The target was a bacterial phosphoribosylglycinamide formyltransferase.

Target sequence: MSEQQIERVRRLCLALPETSEKLSHGEPTFFVVKKVFVMFANNHHDDGRIAVWLPVPPGAQPALIASSPEAYFRPPYVGHRGWVGIELGRISDDDLNYHIQVAWELIAPKRLLARRDNLP

Starting nanobody, numbered sequentially rather than by an antibody scheme: ELQLVESGGGLVQAGGSLTVSCAASGRTFSDYVMGWSRQAPGKERELVAVILSGGATFYADTVKGRFTISRDNAKNTLYLQMNSLKPEDTAMYYCAAKDYTEGNRRYWGQGTQVTVSG

The two are predicted to dock like this:
Amino acid sequence: MSEQQIERVRRLCLALPETSEKLSHGEPTFFVVKKVFVMFANNHHDDGRIAVWLPVPPGAQPALIASSPEAYFRPPYVGHRGWVGIELGRISDDDLNYHIQVAWELIAPKRLLARRDNLP
Amino acid sequence: ELQLVESGGGLVQAGGSLTVSCAASGRTFSDYVMGWSRQAPGKERELVAVILSGGATFYADTVKGRFTISRDNAKNTLYLQMNSLKPEDTAMYYCAAKDYTEGNRRYWGQGTQVTVSG
């Protein structure tokens, strides 16, 4: 259910330093300081997906889609910037948490990267 | 507890190839995000390659196109194939696994030395 998936995403995102959640265009959106690092997308434009959209390292979007097309897709609007969409019902918690932590690292200001040494 | 043991390190000439291995025991191997890190003398440990439980891989820019991470879940073994080796690849190479769920616990091996001579 979409409620269980948003709670899963919320828990993982808000565990990271200086994160917050706001509605953007009716969807939960997660920020580090003032910049978006994860967007929740529930049935966006009738696509039938319960997903997140998030940035990945350069070149990773096509590699992820090629390796697991059932889980990863090119999202609208941000896909041209190399972001990836992730179907939440088709990804493990370990892989989702990895992607959320990497997205945070890609967006966070440098001062926060130096202070993340207390992560396990 | 998960135990990781690296092997396959050694001395190799610049331009050569080497495969290092990491045998995992004590727990199910396939559930972890796994990776290789390396540490040269006097430097901080750096991430080299990551493989996700779903199979996707990522590489540091310094090794892209030269190194390949893979895993064999039947043998509980993680591999790093290193090609076109350079003296700056000389380091202790560590296998790592991370439980990205509750606790975010990380497991390290003792490392295997790779030395690239010019």
């Amino acid at each position: 259910m979409s409620e269980q998936q948003i709670e899963r995403v919320r828990r993982l995102c808000l565990a990271l330093p200086e994160t917050s959640e706001k509605l953007s265009h009716g969807e939960p959106t997660f920020f580090v300081v003032k910049k978006v690092f994860v967007m929740f997308a529930n049935n966006h434009h009738d696509d039938g997906r319960i997903a997140v959209w998030l940035p990945v390292p350069p070149g990773a979007q096509p590699a992820l889609i090629a390796s697991s097309p059932e889980a990863y897709f090119r999202p609208p609007y941000v896909g041209h910037r190399g972001w990836v969409g992730i179907e939440l019902g088709r990804i493990s918690d370990d892989d989702l948490n990895y992607h959320i932590q990497v997205a945070w690292e890609l967006i966070a200001p440098k001062r926060l990267l130096a202070r993340r040494d207390n992560l396990p | 507890e998960l135990q990781l043991v690296e092997s396959g390190g050694g001395l190799v000439q610049a331009g050569g190839s080497l495969t290092v291995s990491c045998a995992a025991s004590g727990r199910t191997f396939s559930d972890y995000v796994m990776g290789w890190s390396r540490q040269a003398p006097g430097k901080e440990r750096e991430l080299v390659a990551v493989i996700l439980s779903g199979g996707a891989t990522f590489y540091a820019d310094t090794v892209k196109g030269r190194f390949t991470i893979s895993r064999d879940n039947a043998k509980n073994t993680l591999y790093l194939q290193m090609n076109s080796l350079k003296p700056e690849d000389t380091a202790m190479y560590y296998c790592a696994a991370k439980d990205y769920t509750e606790g975010n616990r990380r497991y390290w091996g003792q490392g295997t030395q790779v030395t690239v001579s010019g």

All structures and binding effects described here were predicted by computation, not measured.

The first variant carried Tyr100His in the binder's CDR3, and the modelled interaction was essentially unchanged. The tyrosine had rested against target Asp94, Asn97, Tyr98 and Gln101, with backbone hydrogen bonds to Asp94 and Asn97. The smaller histidine still touched those two and reached target Leu12, but kept only the bond to Asp94. Neighbouring binder Thr101 also lost its contacts with target Asp93 and Asp94. This part of the loop seemed to tolerate some rearrangement, and the starting design remained the running best.

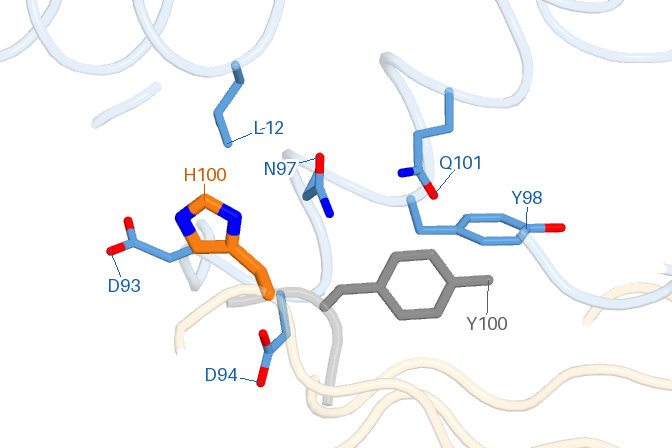
Tyr100His, with the old side chain in gray, the new one in orange, and target Leu12, Asp93, Asp94, Asn97, Tyr98 and Gln101 in blue. In every panel, a dashed line is a polar contact in that particular model; some don't hold up in repeat predictions, and the text doesn't count them.

Gly54His, in CDR2, was expected to give a weaker binder. The glycine had made a backbone hydrogen bond to target Asp95, whereas the histidine variant could not be placed reliably on the target. A side chain here may have crowded the approach to Asp95 or disfavoured a backbone shape that glycine adopts easily.

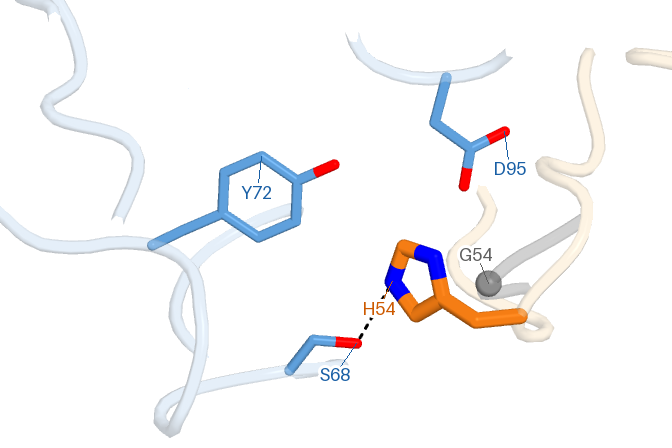
Gly54His, shown with target Ser68, Tyr72 and Asp95.

With Val33Met in CDR1, the modelled interaction got weaker. The short, branched valine had sat against target Asp94 and Tyr98. No dependable bound arrangement emerged for methionine, so its contacts were unknown. Since both residues are hydrophobic, the extra length and flexibility were the more plausible problem.

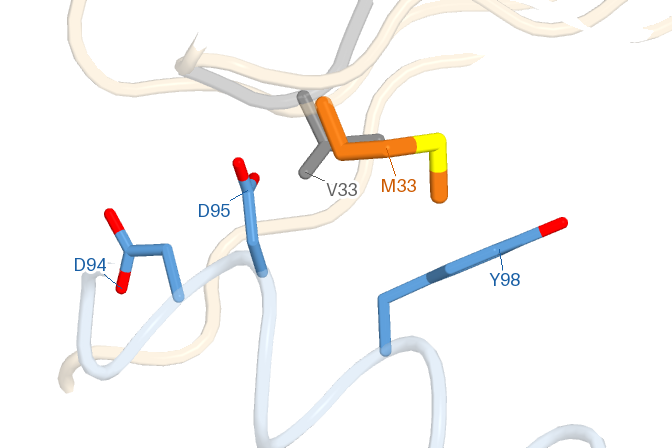
Val33Met beside target Asp94, Asp95 and Tyr98.

The CDR2 substitution Leu52Tyr weakened the predicted interaction. Leucine had lain against target Asp95 and Tyr98, offering a nonpolar surface to the aromatic ring. With tyrosine, the position of the binder became uncertain. The larger, stiffer side chain may not have fitted the space that leucine occupied.

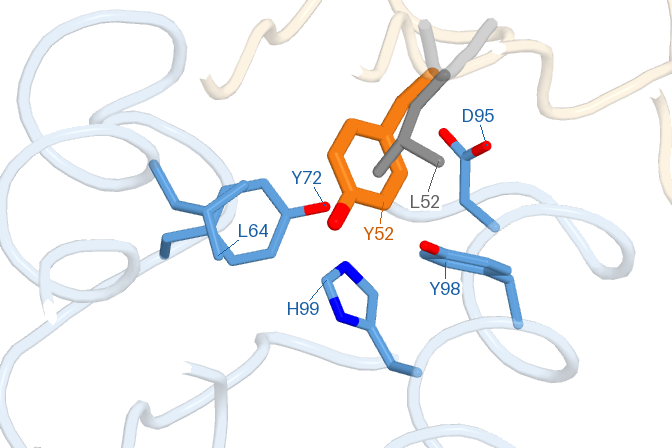
Leu52Tyr among target Leu64, Tyr72, Asp95, Tyr98 and His99.

Arg105Trp, in CDR3, gave a variant expected to be a much weaker binder. The arginine had made no persistent contact with the target, and the variant had no trustworthy bound structure, so contacts did not explain the loss. Exchanging a charged side chain for a bulky aromatic one might have altered the loop's shape.

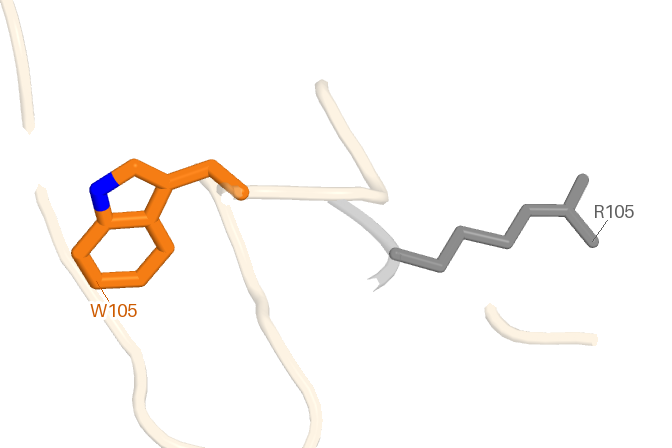
Arg105Trp, with the variant laid onto the earlier design's pose and no target residue near enough to draw.

Phe58Trp, in CDR2, made the modelled interaction stronger. Phenylalanine had touched target Ala60, Leu64 and Tyr98. Tryptophan lay against target Pro57 and Ala60 and formed a hydrogen bond to Tyr98, something its ring NH allows and a phenyl ring does not. Nearby, binder Ala56 gained contact with target Tyr72, and binder Thr57 gained a backbone hydrogen bond to target Ser67, although binder Val33 no longer touched target Asp94. The benefit may have come from this broader seating of CDR2 as much as from the new side-chain bond. The variant became the running best.

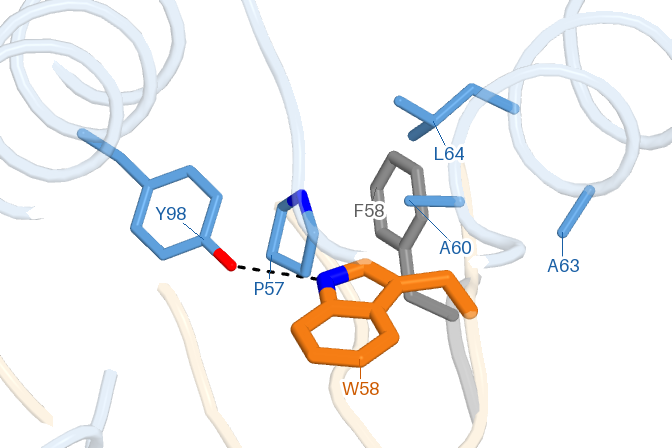
Phe58Trp, with the old binder laid onto the new pose, near target Pro57, Ala60, Ala63, Leu64 and Tyr98.

On that background, Val50Ile in CDR2 was predicted to bind more weakly. Valine had only grazed target Tyr98, and isoleucine made fuller contact with it. However, binder Lys98 and Tyr100 both lost contact with target Pro120. The added carbon may have shifted the fit enough to cost more elsewhere than it gained locally.

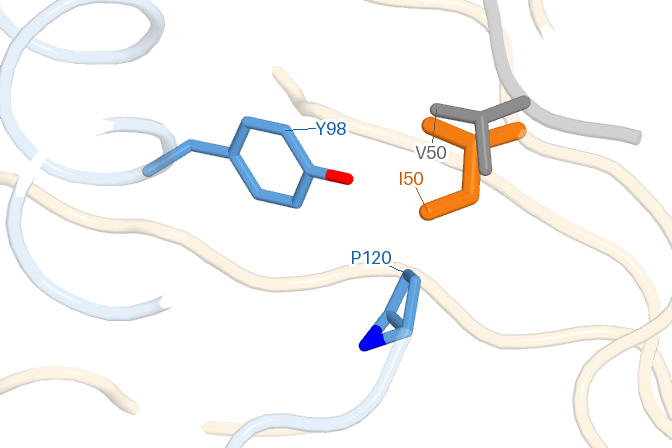
Val50Ile, shown with target Tyr98 and Pro120.

The next variant combined Val33Ile, Val50Ala and Tyr100Arg, and the modelled interaction became far weaker. In the running best, both valines had bordered target Tyr98, Val50 only lightly, while binder Tyr100 had contacted target Asp94, Asn97, Tyr98, Gln101 and Pro120. The variant gave no reliable complex. Changing three neighbours of the same target ring may have disrupted its surroundings, but no single substitution could be blamed.

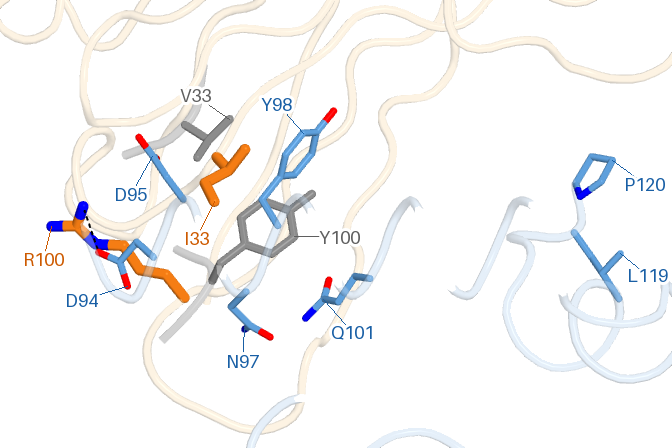
Tyr100Arg and Val33Ile, with target Asp94, Asp95, Asn97, Tyr98, Gln101, Leu119 and Pro120.

Val50Met was expected to produce a much weaker binder. Methionine reached both target Tyr98 and Pro120, where valine had just brushed Tyr98. At the same time, binder Trp58 lost its contact with target Pro57 and its hydrogen bond to target Tyr98. As with isoleucine, a larger residue at position 50 gained contact while other binder residues lost theirs, suggesting that there was little useful room to fill.

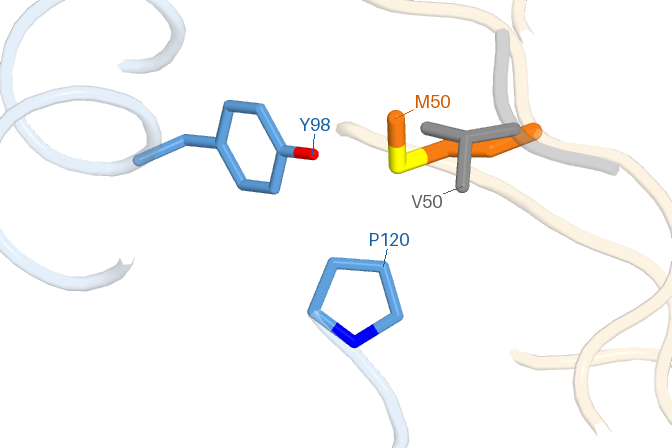
Val50Met beside target Tyr98 and Pro120.

With Gly54Arg, the predicted interaction weakened sharply. The arginine only skimmed target Ser92 and Asp95, forming no salt bridge, and the glycine's backbone hydrogen bond to Asp95 was gone. Binder Ala56 came away from target Tyr72, and the hydrogen bonds from binder Thr57 and Trp58 to target Ser67 and Tyr98 disappeared. New contacts elsewhere, with target Asp94, Asn118 and Pro120, did not compensate. Together with the histidine result, this suggested that CDR2 could not seat properly with a large side chain at position 54.

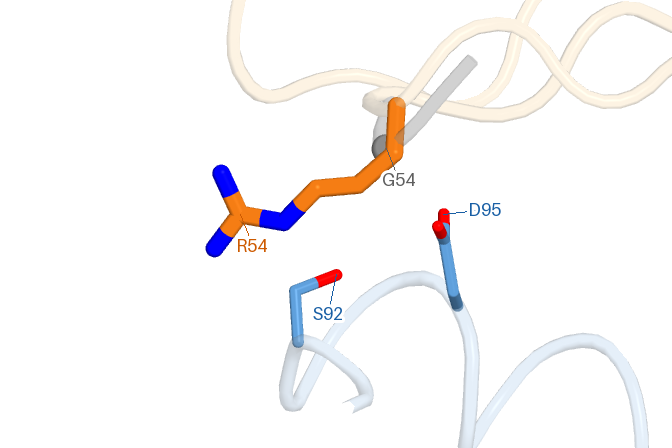
Gly54Arg, shown with target Ser92 and Asp95.

Ser53Thr, in CDR2, strengthened the modelled interaction. Threonine kept the serine's hydrogen bonds to target Ser92 and Asp95, including the backbone bond to Asp95, and also nestled against that aspartate. Elsewhere, binder Arg106 gained contact with target Leu119, while binder Lys98 lost contact with target Pro120. The extra methyl group probably improved the fit while leaving the hydroxyl's role intact. This variant, carrying Thr53 and Trp58, became the running best.

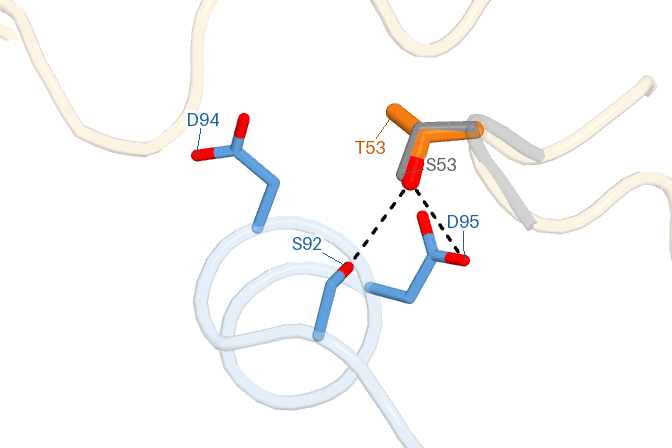
Ser53Thr among target Ser92, Asp94 and Asp95.

Thr53Asn, Trp58Leu and Ala96Phe together were expected to make a weaker binder. Asn53 kept the backbone bond to target Asp95, but traded the other hydrogen bonds to Ser92 and Asp95 for one to Asp94. Leu58 touched target Ala60, Leu64 and Tyr98, without the tryptophan's hydrogen bond or its reach to Pro57. In CDR3, Phe96 found no lasting partner, whereas alanine had touched target Leu119. The CDR2 contacts with target Tyr72 and Ser67 were also lost, as was a salt bridge between binder Arg106 and target Asp117. Any of the three substitutions could have contributed.

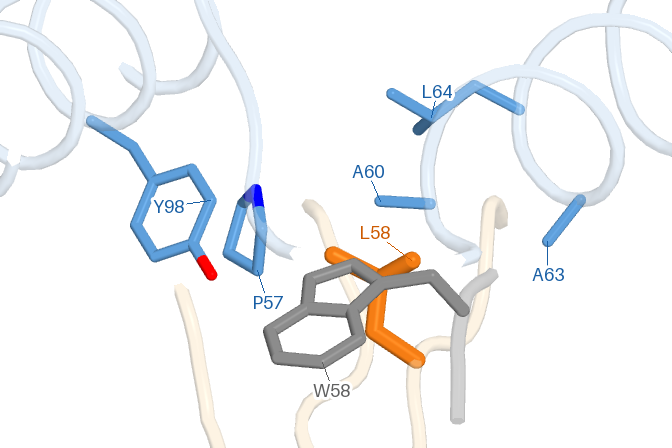
Trp58Leu, with target Pro57, Ala60, Ala63, Leu64 and Tyr98.

Leu52Lys left the modelled interaction far weaker. In the running best, leucine had rested against target Asp95, Tyr98 and His99, while the lysine variant had no well-defined placement. Despite the nearby aspartate, partly burying a charge was probably costly. Taken with the tyrosine result, this pointed to a preference for a medium-sized nonpolar side chain.

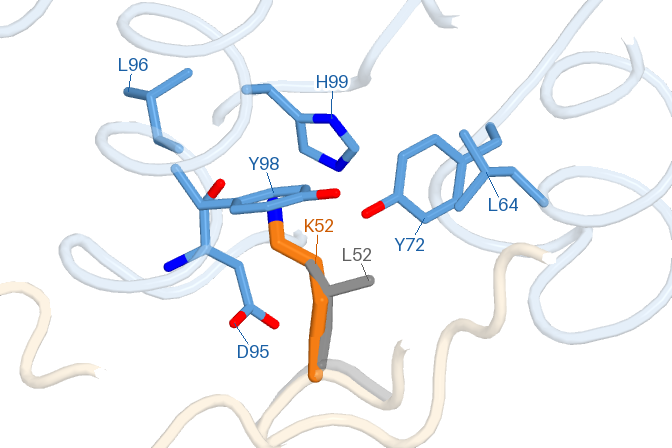
Leu52Lys, with the variant laid onto the earlier design's pose, near target Leu64, Tyr72, Asp95, Leu96, Tyr98 and His99.

The Ala96Arg variant was predicted to be a much weaker binder. Alanine had contacted target Leu119, but arginine made only glancing contact with target Pro120, and the salt bridge from binder Arg106 to target Asp117 was lost. That bridge had also vanished in the variant containing Phe96, so bulk here may have disturbed how CDR3 met the target's C-terminal end.

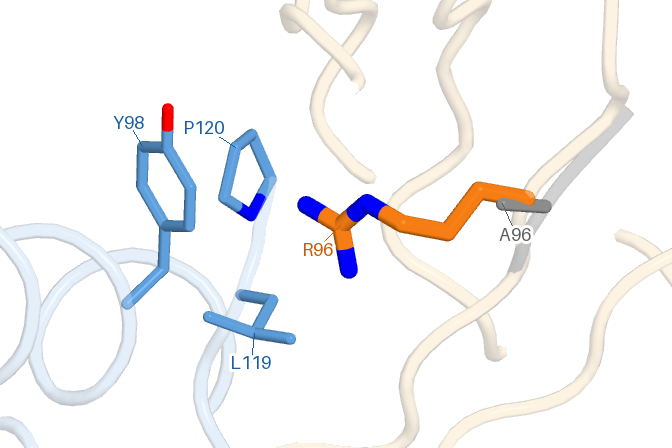
Ala96Arg beside target Tyr98, Leu119 and Pro120.

Combining Thr57Trp, Lys98Asn and Tyr100Phe left the predicted binding about the same. Trp57 kept the backbone bond to target Ser67 and added packing against Ala63 and Ser67. Binder Asn98 touched target Tyr98, in place of the lysine's hydrogen bond to target Gln101. Phe100 stayed against target Asn97, Tyr98 and Gln101 but gave up Asp94 and Pro120. Binder Trp58 gained contact with target Leu64 and lost its bond to Tyr98, and binder Asn104 gained a hydrogen bond to target Asn97. Target Asp94 lost a hydrogen bond from binder Thr101, but was no longer close to the like charge of binder Asp99. Gains and losses may have cancelled, and the running best was retained.

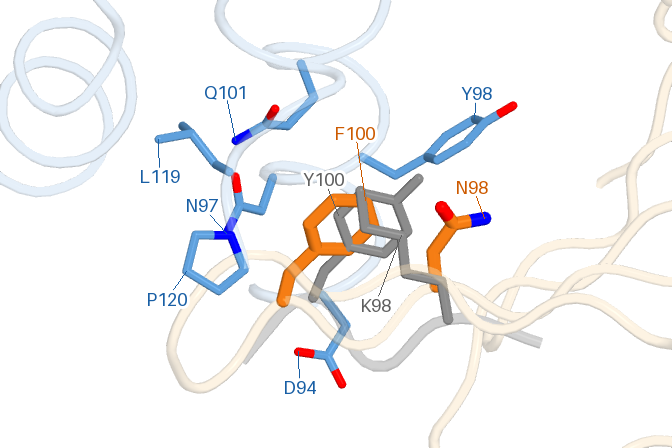
Tyr100Phe and Lys98Asn, with target Asp94, Asn97, Tyr98, Gln101, Leu119 and Pro120.

With Tyr32Phe, Trp58Phe and Tyr100Phe together, the modelled interaction got stronger. Binder position 32, in CDR1, had no stable target contact before or after. The restored Phe58 lacked the hydrogen bond to target Tyr98 but lay against Pro57, Ala60, Leu64 and Tyr98. Phe100 kept its packing against target Asp94, Asn97, Tyr98 and Gln101, while losing the backbone bond to Asn97 and all contact with Pro120. Binder Thr101 let go of target Asp94, and binder Asp99 no longer sat near that aspartate. Broad aromatic packing and reduced charge repulsion may have outweighed the lost hydrogen bonds. However, the previous variant had shared Phe100 and the same charge relief without a net gain, and no substitution could be credited alone. This variant became the running best.

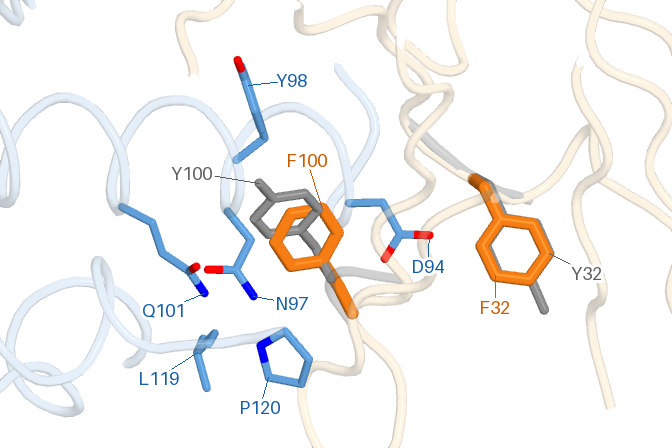
Tyr100Phe and Tyr32Phe, with target Asp94, Asn97, Tyr98, Gln101, Leu119 and Pro120.

That variant was the best overall, with a confidently modelled interface, and was expected to be a much stronger binder than the starting design. It differed from the start by Tyr32Phe, Ser53Thr and Tyr100Phe, position 58 having returned to phenylalanine.

Final sequence: ELQLVESGGGLVQAGGSLTVSCAASGRTFSDFVMGWSRQAPGKERELVAVILTGGATFYADTVKGRFTISRDNAKNTLYLQMNSLKPEDTAMYYCAAKDFTEGNRRYWGQGTQVTVSG

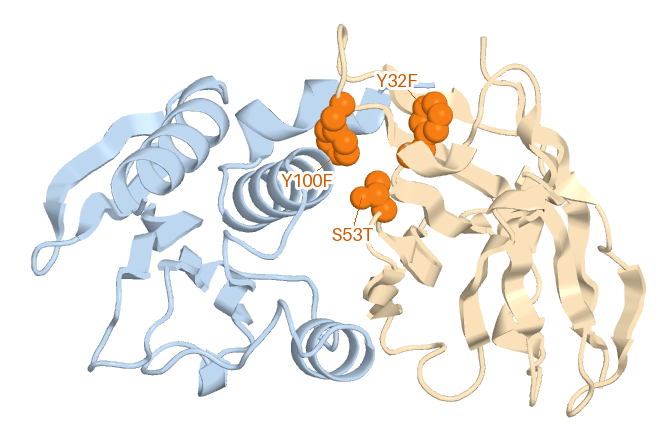
The whole final complex, with the target in pale blue, the binder in pale orange, and the side chains changed by Tyr32Phe, Ser53Thr and Tyr100Phe as orange spheres.

The predictions favoured a binder that surrounded target Tyr98 with nonpolar side chains: compact valines at 33 and 50, leucine at 52, and aromatic rings at 58 and 100. Tryptophan and phenylalanine each served at 58, depending on the background, and position 100 did not appear to need a hydroxyl. Beside this cluster, the favoured polar anchor was binder Thr53 bonded to target Ser92 and Asp95, with the backbone of binder Gly54 also bonded to Asp95. Binder Ala56, Thr57, Asp61 and Lys98 extended the final interface to target Tyr72, Ser67, Pro58 and Gln101, respectively.

The predictions disfavoured larger side chains at binder positions 33, 50, 54 and 96, tyrosine or lysine at 52, and tryptophan in place of Arg105. Adding positive charge near target Asp94 and Asp95 brought no predicted benefit in any variant that tried it. Overall, they favoured conservative substitutions that preserved the seating of CDR2 and the packing around target Tyr98.